Antibody mutations at a ParB/Sulfiredoxin domain surface

A lone tyrosine sits among the aspartates at the tail of our target, a bacterial ParB/Sulfiredoxin domain-containing protein. The binder is an antibody Fv, with its heavy and light chains each numbered sequentially. All structures and binding effects here come from computation, not measurement.

Target sequence: MRKQYHFRQVGEDTYIWDVHYLVELSRDFPIEEVLLSDIQELNEAYWFPDTHPTTQQMIEHFQLIQQADLSYPIILSADGRVMDGMHRVAKAKLLDHLTIKAVRFEITPPANFINIDEDDLDYAD

Starting design: VH: QVQLVQSGAEVKKPGASVKVSCKAFGYTEDRAKIHWVRQAPGQGLEWVGWIAMFKNDTNYAQKFQGRVTMTRDTSISTAYMELSRLRSDDTAVYYCARFDITKKAFDIWGQGTMVTVSS VL: DIQMTQSPSSVSASVGDRVTIACRASESIDKKLNWYQQRPGKAPQLLIYAADNLESGVPSRFSGSGSGTDFTLTINSLQPEDFATYYCQQRTNGKSTFGGGTKLEIK

Structure prediction before any mutation:
């Protein structure tokens, strides 16, 4: 399995996007160079908003950062928030890059799901 | 390899509380939930509820609402289930189990904790 | 609430027999049904998930089938280690319901 989902809290609602869907929708978008200093998520608790991570979880995320492929653009919502590619953002930052390749929605697409229990989401390929 | 190890057997009187622990060893997914399932002697399996390990979220079976509290301590990878105002029909083996998000099933179980409630 | 009805409640069988255990949901649950084996004095173990997928390490003599409301666990050529209690389980909206169990005993 490797379906991925992007979650965003909007008021009392949790909006959920299927990342494969976002990739398909953005396939032909122009690729831009975006300043890493504009990526707000670098200064936020992105992966662990409610807890402290374990050492093992930090190791797993570090491995994903090291394996990230910067040739693939990250995906930004219309308001410039990261919908996919946060490990690529972290890698670019570790490498002291000023910018990162991105595609950006002109209009953020409607969420695929709203307020669905995450355990009910399909994680199988 | 992931393993769940539970605290030892408890003997309690009616009206008391019990707190059972479930320590996870090995890799834990960021979205991991620990479920609690009990089994009275000679009876079937009964779902009690779950706690998310890495965010502030719980879900309790209606039968236990108001009597059960699930907590966790992520610094030691441990989930807890506390059941209050115990009565004799709470006598059971209490299991913790890991929910696998791909299989949508309980693929790893703790060994069980016997809780006996008697006068 | 979705109710799970499991039958029979017990069955006696001999080594080598074919045994079939049924589970019925009160409404359609598609293929969202799991099977567990519990040996005496042990925790349950996952056998089958999503109606018909064998968990890693489960012998091929076990199989699951069904969709919607009617599900079956089949054990072909029963072995001594298969004498246990079997439970079906469904999960929707973050909650779980187990069937009442089927105790498989040696004849």

Does the heavy I101R variant lose or gain affinity relative to the start?

Result: It gains predicted affinity. The start cannot be placed reliably on the target, but with arginine in CDR-H3 a binding mode emerges. Heavy R101 forms salt bridges with target E118 and D119, and lies against and hydrogen-bonds to target Y123. A long, positive side chain appears to suit this acidic patch. This variant becomes the working design.

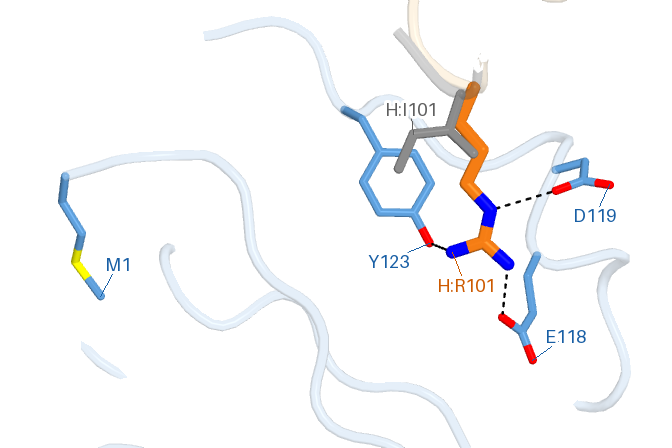
Heavy I101R, with the old side chain gray, the new one orange, and target E118, D119 and Y123 blue. Only one of the repeated predictions is pictured each time, with dashes for its possible hydrogen bonds; the description keeps to bonds found in a majority of the models.

Hypothetically, would heavy D30I make binding worse or better?

Result: Worse, by prediction. The CDR-H1 aspartate rests against target F48 and H61 and hydrogen-bonds to the histidine. Isoleucine cannot make that bond and only grazes target Q57, E60 and H61. Neighboring contacts also shift, with heavy K33 replacing heavy R31 at target E118.

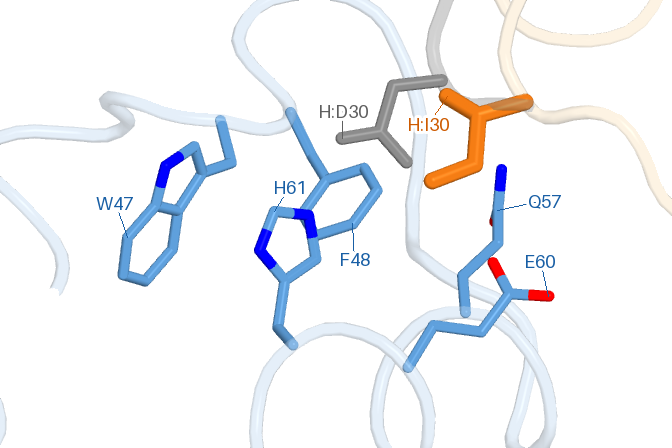
Heavy D30I with target F48, Q57, E60 and H61.

Suppose someone swaps in heavy T28R. Is that an upgrade?

Result: No, a predicted downgrade. In CDR-H1, threonine only brushes target Q57, while arginine lies against target E60. Elsewhere, light R91 loses its salt bridge to target D117, which may outweigh the new contact.

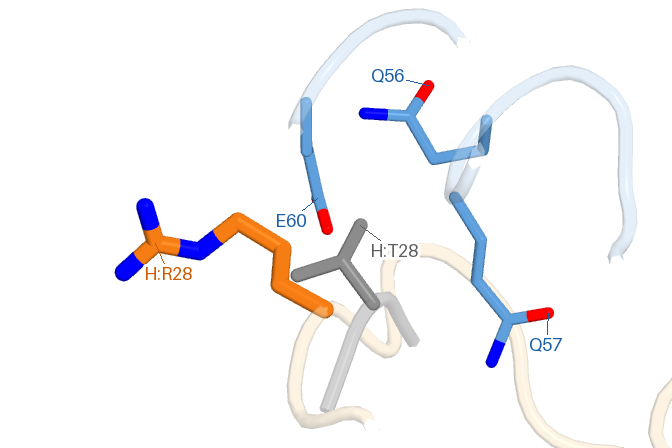
Heavy T28R with target Q56, Q57 and E60.

Does heavy D30L lose or gain affinity relative to the working design?

Result: It is predicted to lose affinity. Leucine settles against target Q57, giving up aspartate's contacts with target F48 and H61. Other heavy-chain contacts rearrange, but hydrophobic bulk again seems a poor substitute for the small acid.

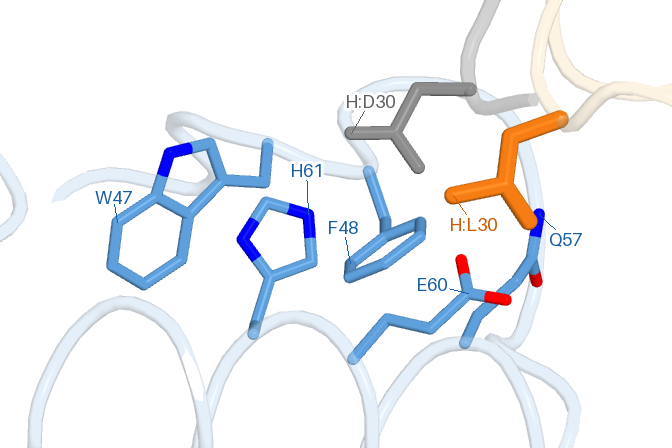
Heavy D30L with target F48, Q57 and H61.

Would heavy D30N make this binder worse or better?

Result: Worse, as modelled. Asparagine still touches target F48 and hydrogen-bonds to H61, and light R91 even adds a salt bridge to target D119. Since asparagine keeps roughly the same shape, the missing negative charge is a plausible cause.

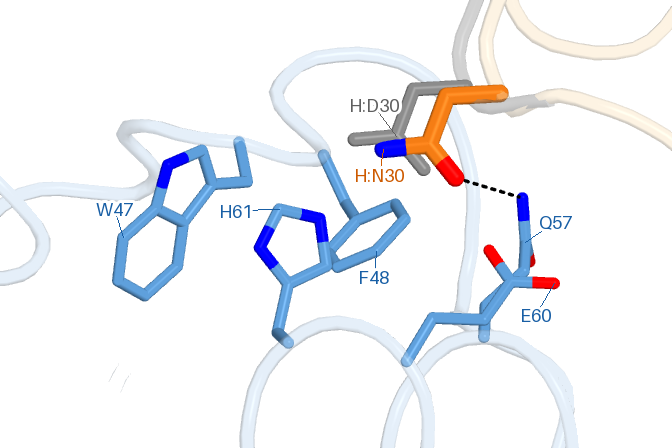
Heavy D30N with target F48 and H61.

Suppose we try heavy Y27H. Is that an upgrade?

Result: No, the prediction is more of a wash. The CDR-H1 tyrosine skims target Q56, whereas histidine meets target E60 and hydrogen-bonds to it. The added bond brings no clear benefit, so the working design keeps tyrosine.

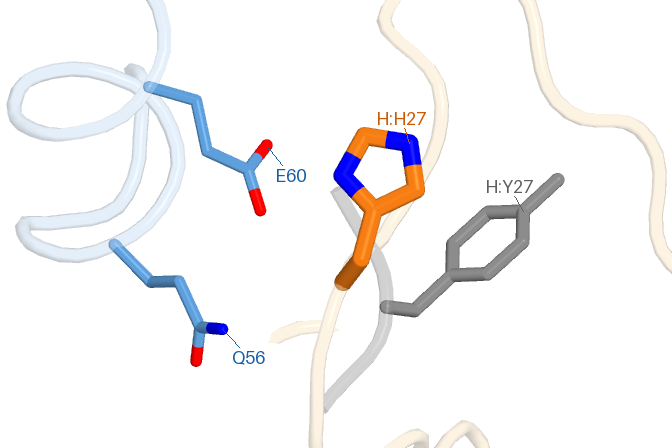
Heavy Y27H with target Q56 and E60.

Is affinity lost or gained with heavy R31V?

Result: A large loss is predicted. The CDR-H1 arginine touches target F7 and forms a salt bridge with E118. With valine, the complex can no longer be modelled reliably, so the cause is uncertain. A branched, nonpolar side chain may fit this loop position poorly.

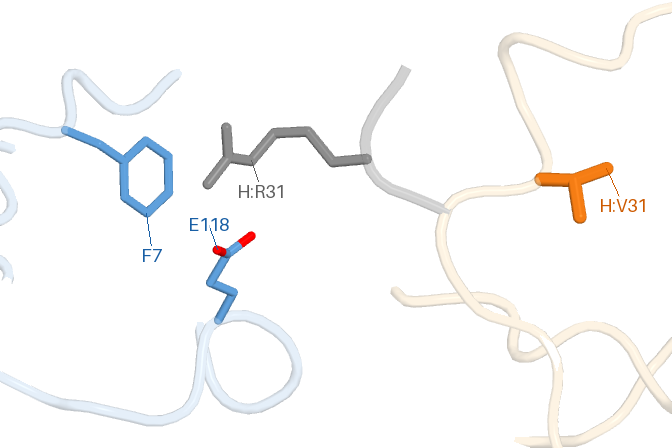
Heavy R31V, laid onto the earlier design's pose, with target F7 and E118.

Hypothetically, would heavy R31H make binding worse or better?

Result: Better, by prediction. Histidine gives up arginine's contact with target F7 and scarcely reaches E118. However, heavy K33 moves its salt bridge from target D117 to E118, and heavy F54 leaves target E118 to meet T54 and form a backbone hydrogen bond with T51. The benefit may come from this rearrangement. The working design now carries heavy R31H+I101R.

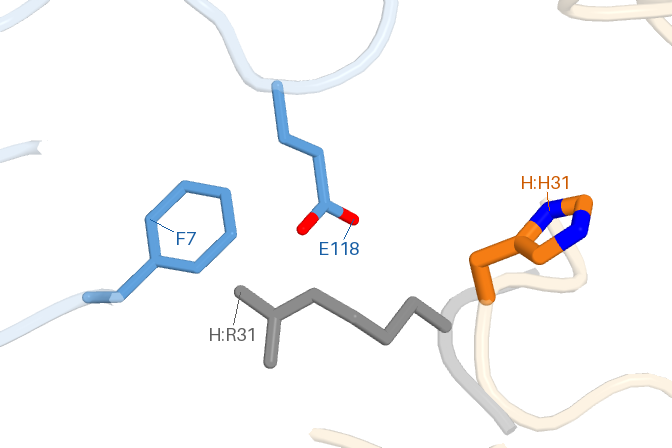
Heavy R31H with target F7 and E118.

Suppose someone swaps in heavy D30T. Is that an upgrade?

Result: No, a computed downgrade. Threonine makes only glancing contact with target F48 and Q57 and lacks aspartate's hydrogen bond to H61. Heavy K104 also loses its packing against target D120. Being small and polar is apparently not enough here.

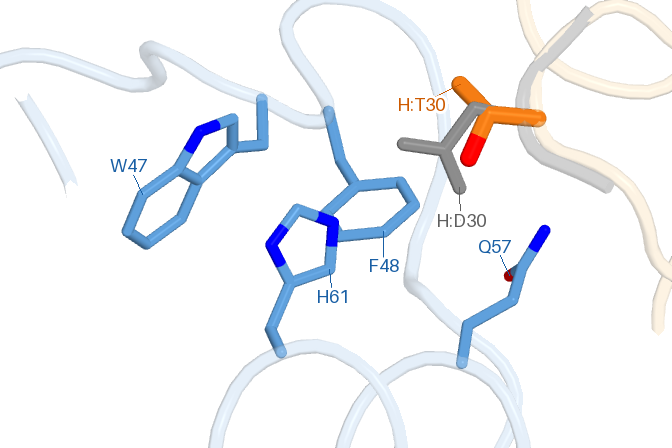
Heavy D30T with target F48, Q57 and H61.

Does the light R91N variant lose or gain affinity?

Result: It loses predicted affinity. This CDR-L3 arginine forms salt bridges with target D117 and D120, while the shorter, neutral asparagine hardly reaches D120. Light G94 also loses its backbone hydrogen bond to target D120. Both reach and charge probably matter.

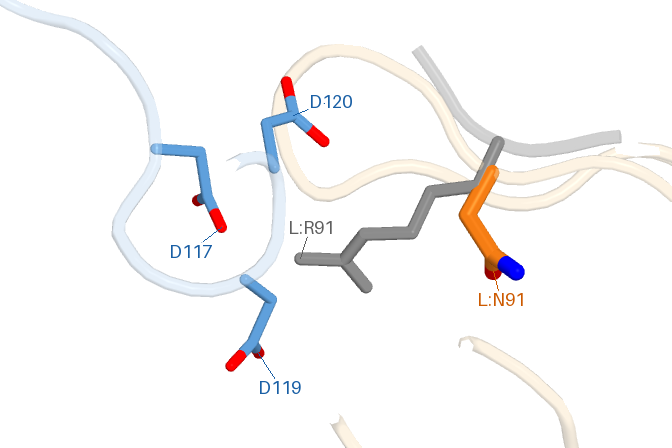
Light R91N with target D117 and D120.

Would heavy K104H make this binder worse or better?

Result: Neither, as modelled. Like lysine, histidine at this CDR-H3 position hydrogen-bonds to the backbone of target D119 and L121 and rests against D120. Either donor seems able to do the job, and lysine stays.

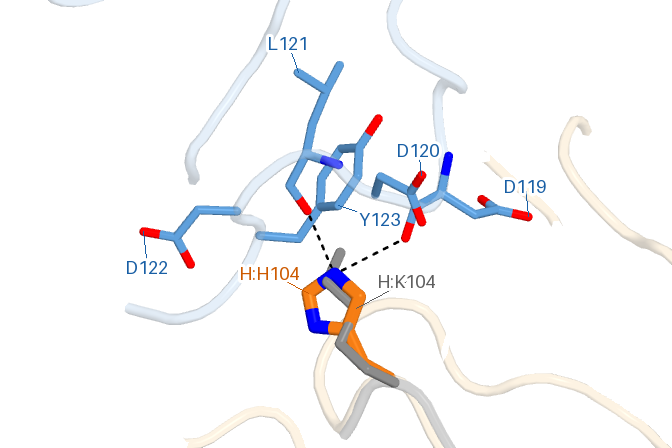
Heavy K104H with target D119, D120 and L121.

Suppose we try heavy R101I. Is that an upgrade?

Result: No, a large predicted downgrade. Isoleucine still lies against target Y123, but the hydrogen bond to it and the salt bridges to E118 and D119 vanish. Heavy K33 also slips from target E118 back to D117. Nonpolar contact alone seems unable to replace arginine's charged tip, so arginine stays.

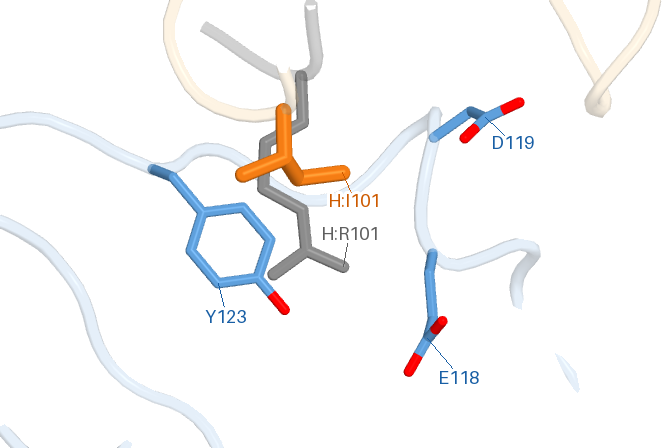
Heavy R101I with target E118, D119 and Y123.

With heavy H31 now in place, does heavy D30N lose or gain affinity?

Result: It is expected to lose affinity. Asparagine stays against target F48, but its hydrogen bond goes to Q57 instead of H61. It falls short in both backgrounds, with or without the H61 bond, which again suggests that the charge matters.

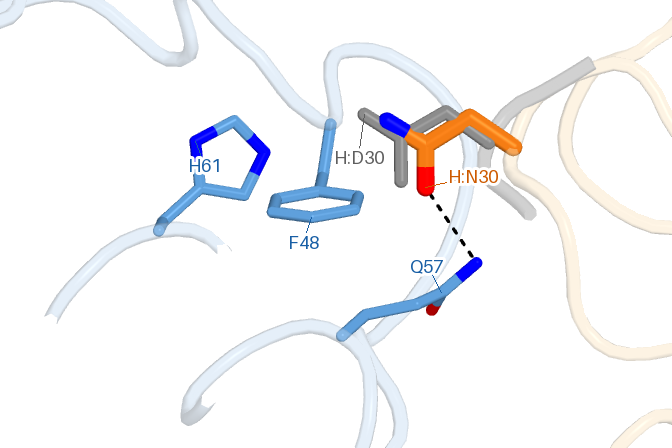
Heavy D30N with target F48, Q57 and H61.

Hypothetically, would heavy K55R make binding worse or better?

Result: Better, by prediction. The CDR-H2 lysine forms a salt bridge with target E118, whereas arginine lies against target P49. Its flat guanidinium group may suit the proline ring, though the contacts alone do not explain why the trade pays. The mutation joins the working design.

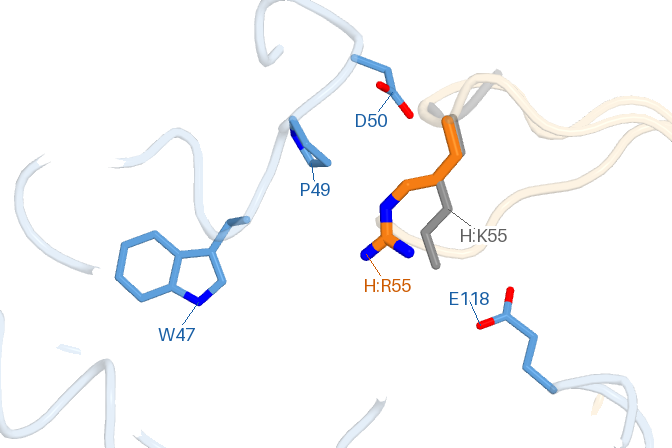
Heavy K55R with target P49 and E118.

The best design overall carries heavy R31H+K55R+I101R with an unchanged light chain. It is predicted to bind far better than the start, and its interface is modelled with confidence.

Final design: VH: QVQLVQSGAEVKKPGASVKVSCKAFGYTEDHAKIHWVRQAPGQGLEWVGWIAMFRNDTNYAQKFQGRVTMTRDTSISTAYMELSRLRSDDTAVYYCARFDRTKKAFDIWGQGTMVTVSS VL: DIQMTQSPSSVSASVGDRVTIACRASESIDKKLNWYQQRPGKAPQLLIYAADNLESGVPSRFSGSGSGTDFTLTINSLQPEDFATYYCQQRTNGKSTFGGGTKLEIK

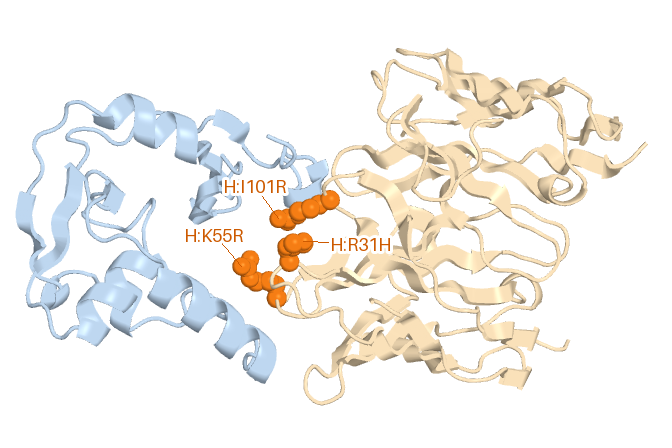
The whole final complex, with the target pale blue, the binder pale orange, and the heavy R31H+K55R+I101R side chains as orange spheres.

What does this target want from a binder? Above all, the predictions favor long, positive side chains facing its acidic helix. Heavy R101 and K33 pair with target E118 and D119, heavy R101 also holds target Y123, and light R91 pairs with target D117 and D120. At heavy 104, either lysine or histidine serves as a donor to the target backbone.

Toward the target's stretch from F48 to H61, the predictions favor aspartate at heavy 30 and arginine at heavy 55, with heavy F54 and N56 adding contacts. At heavy 31 they favor histidine, although it makes little contact itself. They argue against isoleucine at heavy 101, valine at heavy 31, asparagine at light 91 and every neutral replacement tried at heavy 30. Arginine at heavy 28 is also disfavored, so even on this acidic target, the predicted value of a positive charge depends on where it sits.